# Tuning a minibinder against a hemerythrin domain-containing protein

The target is a hemerythrin domain-containing protein from Cystobacterineae, possibly just one domain of it.

Target sequence: MLIQLRFKPAEPPSEDAFQLLMECHERIREFSLVGLRLARQAEVPPHERSEAARGLVRYFTEAFPLHVDDEDASLAPRLLQAGLSPEAVEALLEMSRQHADIEALLAVLIAVWKELAEAPERHPPLEPELTRNSERLAAQLEAHLYHEERTLFPEARKVLPPEEARALLAEMRARRAPKTAPPREGEAP

Starting binder: GKAQKKELKKIFLALEKELKEAAKKLGIDADKALDSFKKLYETFASQISDDEDDDELFEEVVEQLAGVAEFYMNMIKKKARRKAAQ

Folding the sequences together gives this model.
């Protein structure tokens, strides 16, 4: 089964901002894999390719930017305020540059995924440019997420006071709140 | 020393001006980012002794301030790209 977007069962609300960030990273990896499969696998019915492309567009336009904002707009300013070494400041700046690079590549891919969602025959499997860019995205995402998980998050846990960690979590939840309905706790983009 | 603190303030004001000008040019509300940048400057300035010169520390602090300014500049540019893509 190539293209099946799995919806996880409801889980208890996370009391830990970093656990929520890790849950976001898990989803990013899942959708990155969907993007790779969509580019590579032949013999998939057109409607399944269209559904996968729609899912990719929805995720990377609606959910992924919220996660980037969690890190750039909420986490990073708090880490800078907590007092990082020059090396840690430079690592944080590099992470921000990586976000910009990934978003630029996503803009290219989202345009193609929108076309594929409407007319999947125009983008058959193994199309060279789509395959190349999907592989680039997967590689950039994995390197970026791994660096955050191995370097930034452990340092953040060490330096961030508990009250700031709670404020970070509250900002992340507020960012996901729908205007006309209360947010459902425990859901991640 | 006091001269180093004065030079750091001069650097901060120049960087702050660049961020304000970029935000205005791109139509981005950067008030929260500018407030955060100012607070970080105050923290960095507190590391510089009034009475003694430490040139290595001063250089490190200047590099940190410049890096933070670049971080907020990238945030402003990202918001502008998102706004343009709507």
């Amino acid at each position: 089964m190539l293209i099946q977007l799995r919806f996880k069962p409801a889980e208890p609300p996370s009391e830990d901002a970093f656990q929520l960030l890790m849950e976001c990273h898990e989803r990013i990896r899942e959708f990155s894999l969907v993007g790779l499969r969509l580019a590579r696998q032949a013999e998939v019915p057109p409607h399944e390719r269209s559904e996968a492309a729609r899912g990719l567009v929805r995720y990377f336009t609606e959910a992924f930017p919220l996660h980037v904002d969690d890190e750039d707009a909420s986490l990073a300013p708090r880490l800078l305020q907590a007092g990082l070494s020059p090396e840690a400041v430079e690592a944080l700046l590099e992470m921000s540059r990586q976000h910009a690079d990934i978003e630029a590549l996503l803009a290219v891919l989202i345009a193609v995924w929108k076309e594929l969602a409407e007319a999947p025959e125009r983008h058959p499997p193994l199309e060279p440019e789509l395959t190349r860019n999907s592989e680039r995205l997967a590689a950039q995402l994995e390197a970026h997420l791994y660096h955050e998980e191995r370097t930034l998050f452990p340092e953040a846990r060490k330096v961030l006071p508990p009250e700031e960690a709670r404020a970070l979590l509250a900002e992340m939840r507020a960012r996901r709140a729908p205007k006309t309905a209360p947010p459902r706790e425990g859901e991640a983009p | 020393g006091k001269a180093q603190k004065k030079e750091l303030k001069k650097i901060f004001l120049a960087l702050e001006k660049e961020l304000k000008e970029a935000a205005k040019k791109l139509g981005i509300d950067a008030d929260k980012a500018l407030d955060s940048f100012k607070k970080l400057y105050e923290t960095f300035a507190s590391q510089i002794s009034d009475d003694e010169d430490d040139d290595e520390l001063f250089e490190e602090v200047v590099e940190q301030l410049a890096g933070v300014a670049e971080f907020y500049m990238n945030m402003i540019k990202k918001k502008a790209r998102r706004k343009a893509a709507q």

All structures and binding effects described here are computed predictions rather than experimental measurements.

## Glu70 to Arg and Arg81 to Leu

Binder Glu70 forms a salt bridge with target Arg97, while binder Arg81 grazes target Ala100. With Arg at 70 and Leu at 81, would predicted binding get stronger?

No, it would stay about the same, so the starting design remains the baseline. Arg70 puts a positive charge beside target Arg97, and Leu81 finds no lasting partner. The contacts do not explain why this is tolerated.

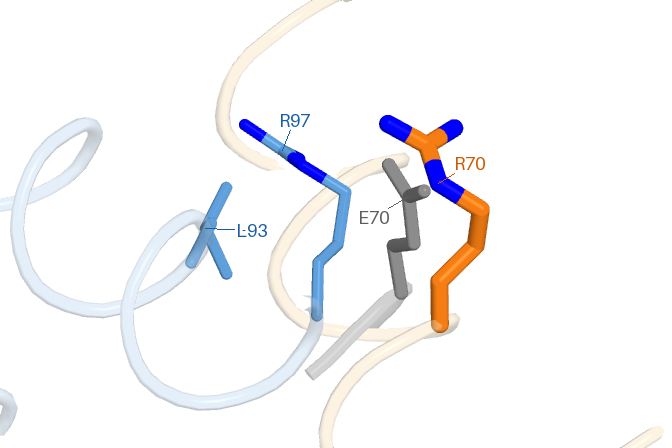
Glu70 to Arg near target Leu93 and Arg97, with the old side chain gray, the new one orange and target residues blue. Here and below, any dashes link polar atoms that lie close in one sampled model; only those that persist from model to model count as bonds in the text.

## Val68 to Ala

Val68, on the binder's third helix, rests against target Leu80. How does trimming it to Ala change predicted affinity?

It probably raises it greatly, and this variant becomes the baseline. Ala68 still touches Leu80, and binder Arg81 now settles against target Ala100. A smaller side chain may let the helix seat more comfortably.

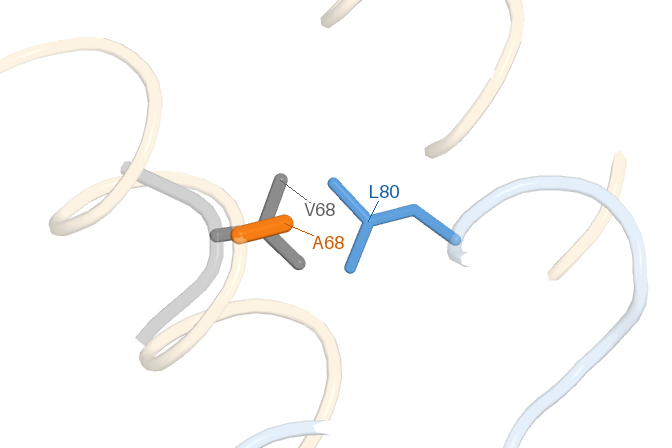
Val68 to Ala beside target Leu80.

## Glu70 to Trp and Arg82 to Met

Binder Glu70 touches target Leu93 and pairs with Arg97; binder Arg82 touches target Pro65 and pairs with Asp69 and Glu103. What do Trp70 and Met82 do to predicted affinity?

They lower it sharply, and the baseline stands. No reliable binding arrangement emerges. Lost salt bridges or tryptophan's bulk could be responsible.

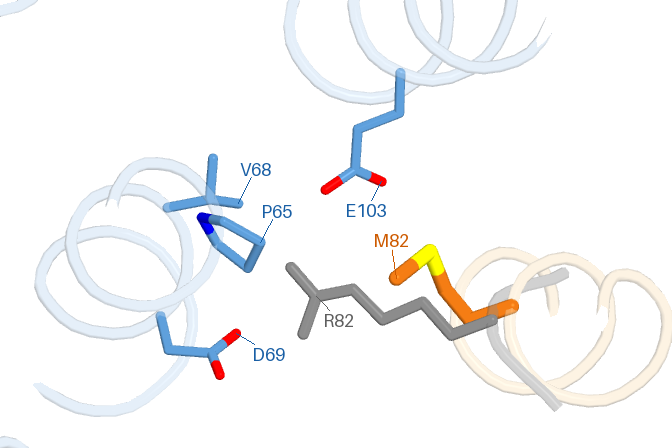
Arg82 to Met, overlaid on the baseline pose, near target Pro65, Val68, Asp69 and Glu103.

## Glu60 to Asp and Tyr72 to Arg

Binder Glu60 lies against target Pro86, and binder Tyr72 brushes target Pro77 and Leu80. Would Asp60 with Arg72 strengthen modelled binding?

No, it would weaken greatly, so neither is kept. The binder's placement becomes uncertain. A charge near nonpolar Leu80 may be costly, though the shorter Asp could also contribute.

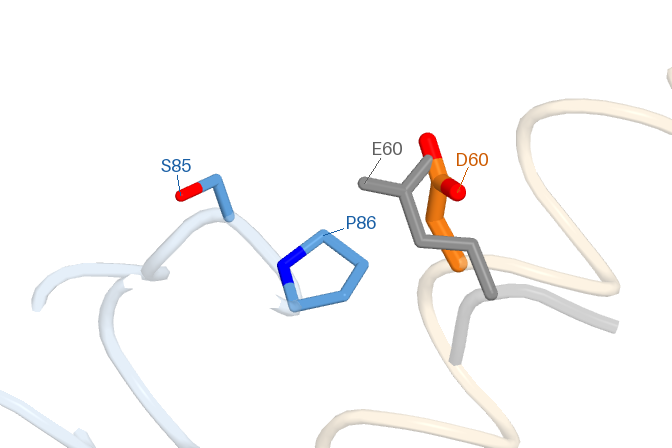
Glu60 to Asp near target Ser85 and Pro86.

## Ala68 to Leu

Binder Ala68 touches target Leu80. How does a larger hydrophobic side chain, Leu, change computed affinity?

It probably lowers it steeply, so Ala stays. Leu68 still meets Leu80, but the binder shifts: its Leu40 and Thr43 lose contacts with target Gln81, and its Gln64 loses a hydrogen bond to target Leu84. Since Ala beats both Val and Leu, space here seems tight.

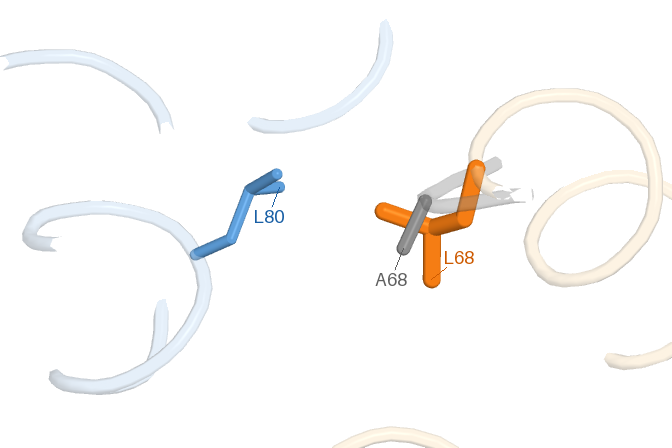
Ala68 to Leu beside target Leu80.

## Leu40 to Tyr and Phe71 to Ala

Leu40, on the binder's second helix, meets target Leu80 and Gln81. Binder Phe71 spreads across target Asp72, Ala76, Leu80 and Ser96. What do Tyr40 and Ala71 do to predicted affinity?

They lower it severely and are dropped. No dependable complex is modelled. Removing the broad Phe ring plausibly leaves a gap, and Tyr40 may crowd its neighbours, but the effects cannot be separated.

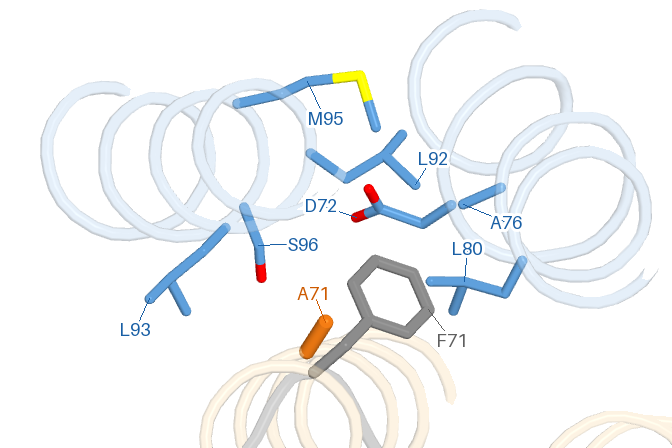
Phe71 to Ala among target Asp72, Ala76, Leu80 and Ser96.

## Gln64 to Ala

Binder Gln64 hydrogen-bonds to the backbone of target Leu84. If the binder carried Ala here, would predicted binding get stronger?

Yes, it would, making this the baseline. In a shifted pose, Ala64 nestles against target Pro86 and Val89, and its backbone hydrogen-bonds to target Glu90. Binder Ser36 takes over target Gln81 from binder Leu40 and Thr43. The closer fit apparently outweighs the lost bond.

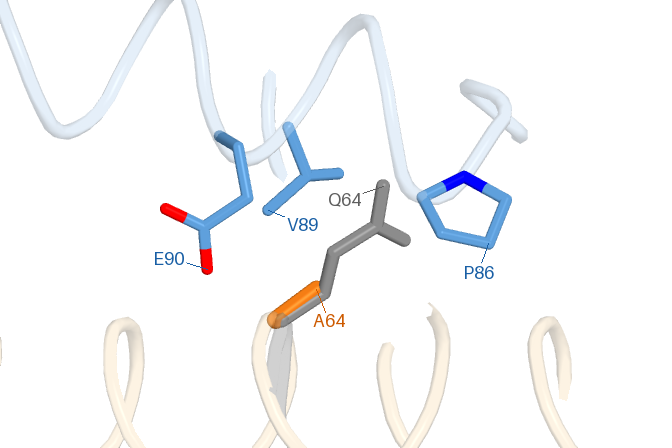
Gln64 to Ala near target Pro86, Val89 and Glu90, with the old binder overlaid on the new pose.

## Val61 to Tyr and Lys78 to His

Binder Val61 touches target Pro86, and binder Lys78 forms salt bridges with target Asp69 and Glu103. How do Tyr61 and His78 change expected affinity?

They probably lower it, and the baseline holds. The binder moves, Tyr61 has no stable contact, and His78 lies against target His99 and Ala100. Mostly neutral histidine likely suits the acidic patch less than lysine, although either mutation could matter.

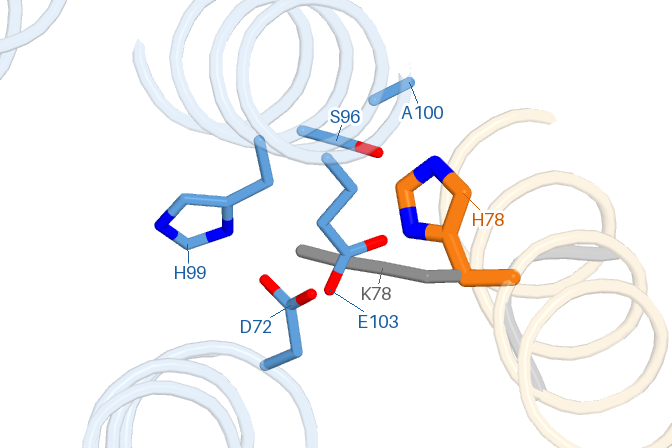
Lys78 to His near target His99, Ala100 and Glu103, with the old binder overlaid on the new pose.

## Thr43 to Trp and Phe44 to Leu

Binder Thr43 meets target loop residue Gly83, while binder Phe44 covers target Pro86 and Val89. What do Trp43 and Leu44 do to modelled affinity?

They lower it greatly, and neither carries forward. Trp43 keeps Gly83 and hydrogen-bonds to the target's Leu84 backbone, but Leu44 reaches only Pro86, and binder Ala64 loses its bond to target Glu90. Poorer packing around Val89 may outweigh the new bond.

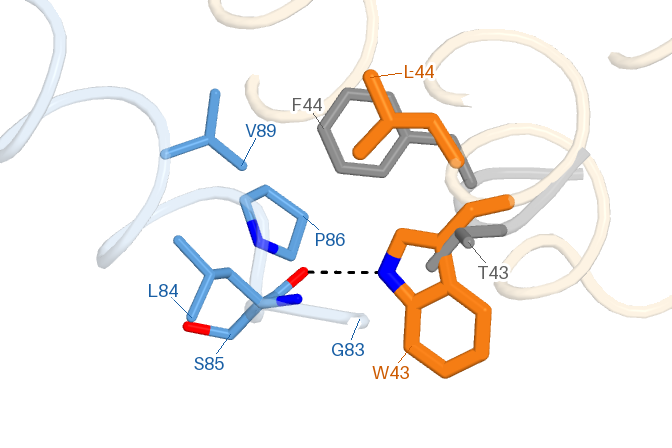
Thr43 to Trp and Phe44 to Leu near target Gly83, Leu84, Pro86 and Val89.

## Leu40 to Gln and Glu63 to Ile

Binder Leu40 leans on target Leu80, and binder Glu63 just reaches target Glu90. Would Gln40 with Ile63 strengthen predicted binding?

No, it would weaken sharply, leaving the baseline in place. Gln40 touches target Leu80 and Gln81 and hydrogen-bonds to the Pro77 backbone, while Ile63 skims target Pro86. The pose shifts, separating binder Ser36 from Gln81. Burying a polar amide against leucine may cost more than its bond repays.

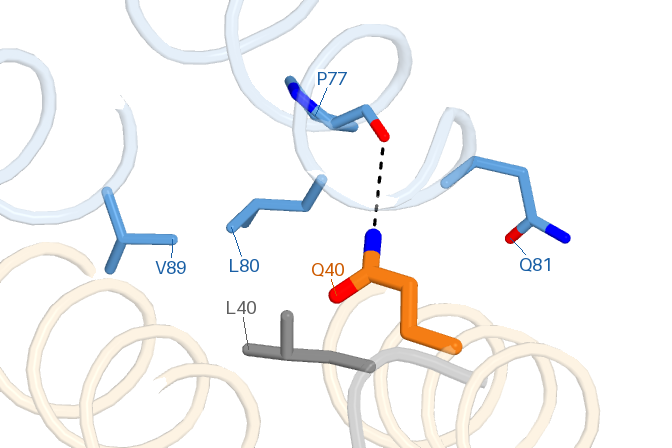
Leu40 to Gln near target Pro77, Leu80, Gln81 and Val89.

## Phe44 to Tyr

Binder Phe44 sits against target Pro86 and Val89. How does Tyr, which adds only a hydroxyl, change computed affinity?

It probably lowers it, so this variant is set aside. Tyr44 trades that packing for a hydrogen bond to the target's Leu80 backbone. The binder moves, and its Ser36 and Thr43 leave target Gln81 and Gly83. Accommodating the hydroxyl seems costly in these surroundings.

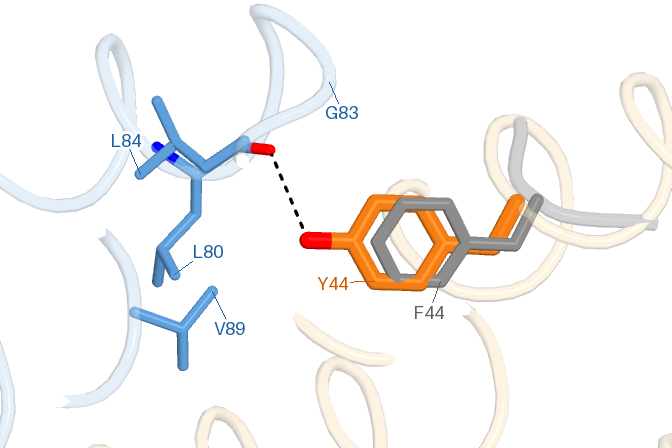
Phe44 to Tyr near target Leu80, Gly83, Leu84 and Val89, with the old binder overlaid on the new pose.

## Ser36 to Glu and Phe44 to Tyr

Binder Ser36 hydrogen-bonds to target Gln81, and binder Phe44 again starts against target Pro86 and Val89. What do Glu36 and Tyr44 together do to predicted affinity?

They raise it, and both enter the baseline. In a new pose, Glu36 meets target Pro77, while Tyr44 touches target Leu84 and hydrogen-bonds to the backbones of Leu80 and Gly83. Binder Leu40 and Thr43 regain target Gln81, although binder Ala64 loses its packing. Because Tyr44 alone fares worse, Glu36 makes the difference here, perhaps by favoring a pose that suits the hydroxyl.

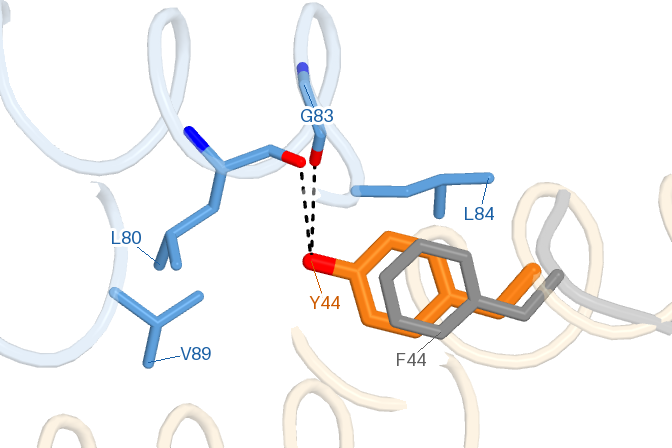
Phe44 to Tyr in the paired variant, near target Leu80, Gly83 and Leu84, with the old binder overlaid on the new pose.

## Leu40 to Val and Glu60 to Lys

Binder Leu40 contacts target Leu80 and Gln81, and binder Glu60 contacts target Pro86. Would Val40 with Lys60 strengthen modelled binding?

Yes, it would, and both join the baseline. Each keeps its partners. Binder Lys39 now reaches Gln81, binder Thr43 bonds to that residue's backbone, and binder Tyr44 rests on target Gly83 while losing its Leu80 bond. Smaller Val may help the helix settle, but neither mutation is tested alone.

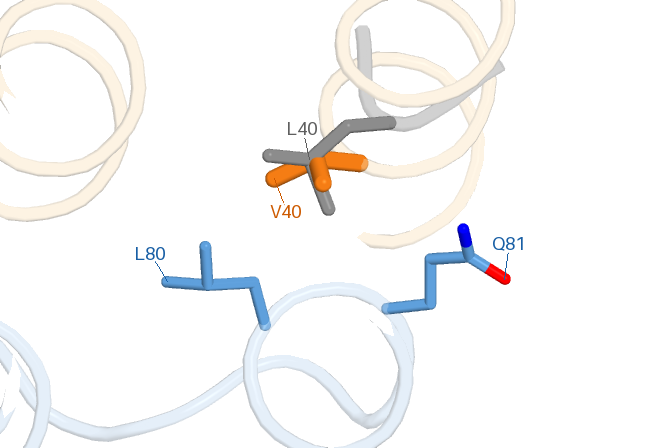
Leu40 to Val beside target Leu80 and Gln81.

## Glu63 to Thr

Binder Glu63 now touches target Pro86. How does Thr change expected affinity?

It probably leaves it unchanged, so Glu stays. Thr63 makes the same contact, which apparently needs no charge.

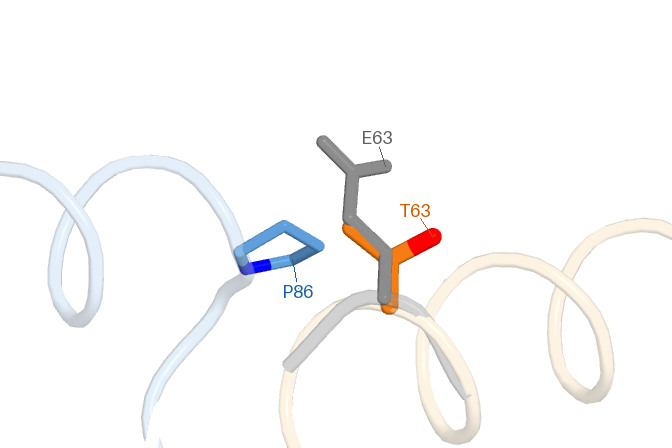
Glu63 to Thr beside target Pro86.

## Glu63 to Ile and Arg82 to Ile

Binder Glu63 lies by target Pro86, and binder Arg82 pairs with target Asp69. What does Ile at both positions do to predicted affinity?

Nothing meaningful, and the baseline is retained. Ile63 keeps Pro86, and Ile82 has no consistent partner. Binder Lys78 gains a salt bridge with target Glu103, which may compensate.

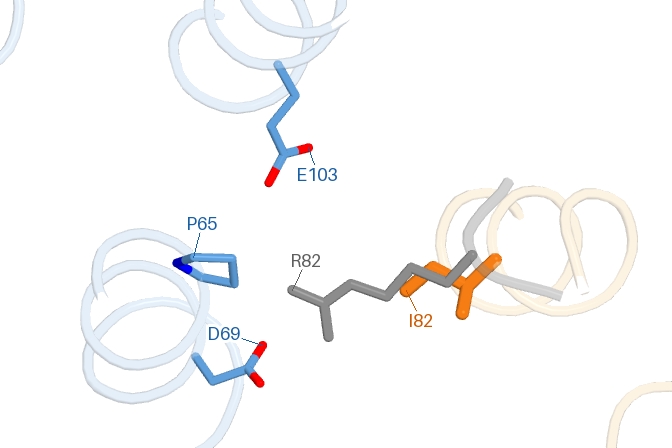
Arg82 to Ile near target Pro65, Asp69 and Glu103.

## Lys39 to Ser

Binder Lys39 rests against target Gln81. Would Ser here strengthen computed binding?

No, it would stay about the same, and Lys remains. Ser39 also reaches Gln81, suggesting that length and charge matter little here.

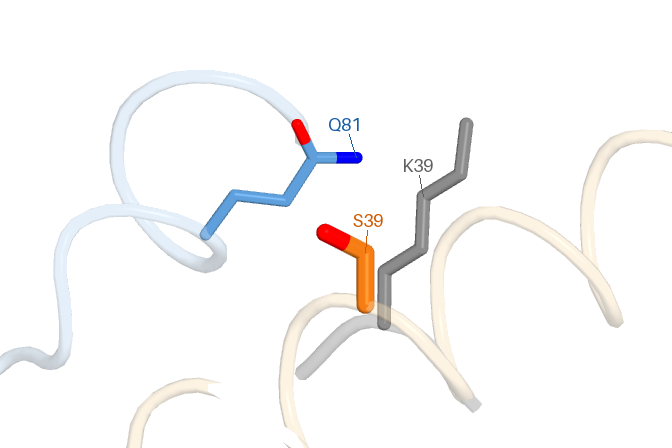
Lys39 to Ser beside target Gln81.

## What this target wants

The best design carries Ser36 to Glu, Leu40 to Val, Phe44 to Tyr, Glu60 to Lys, Gln64 to Ala and Val68 to Ala. It is predicted to bind far better than the start, with a confidently modelled interface.

Final binder: GKAQKKELKKIFLALEKELKEAAKKLGIDADKALDEFKKVYETYASQISDDEDDDELFEKVVEALAGAAEFYMNMIKKKARRKAAQ

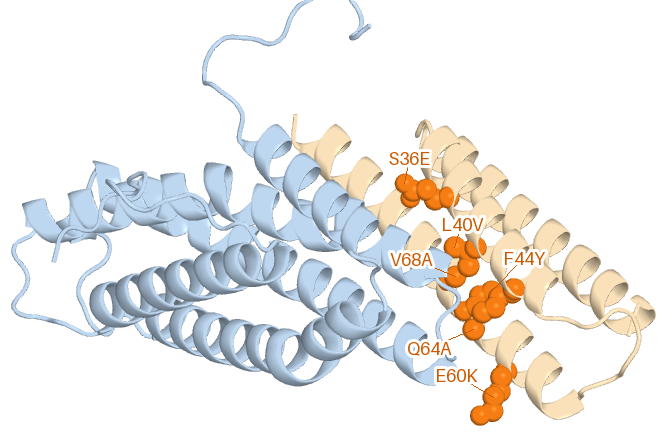
The final complex, with the target pale blue, the binder pale orange and side chains that differ from the start as orange spheres.

The predictions most clearly favor small side chains at binder positions 68 and 64. On the second helix, they favor a compact hydrophobic residue at 40 against target Leu80, Thr43 bonded to target Gln81, and Tyr44 along the target's Gly83–Leu84 loop when binder Glu36 accompanies it.

The favored third helix keeps aromatic Phe71 across the target's helices and positive Lys78 beside target Asp69 and Asp72, though both are tested only in paired mutations. Binder positions 39 and 63 look tolerant, and the salt bridges from 70 and 82 can be lost in some combinations.

The predictions disfavor bulk at binder position 68 and Tyr44 by itself. Paired mutations also caution against Tyr or Gln at 40, Trp at 43 or 70, Tyr at 61 and Arg at 72. Overall, they reward a close fit more reliably than an added hydrogen bond.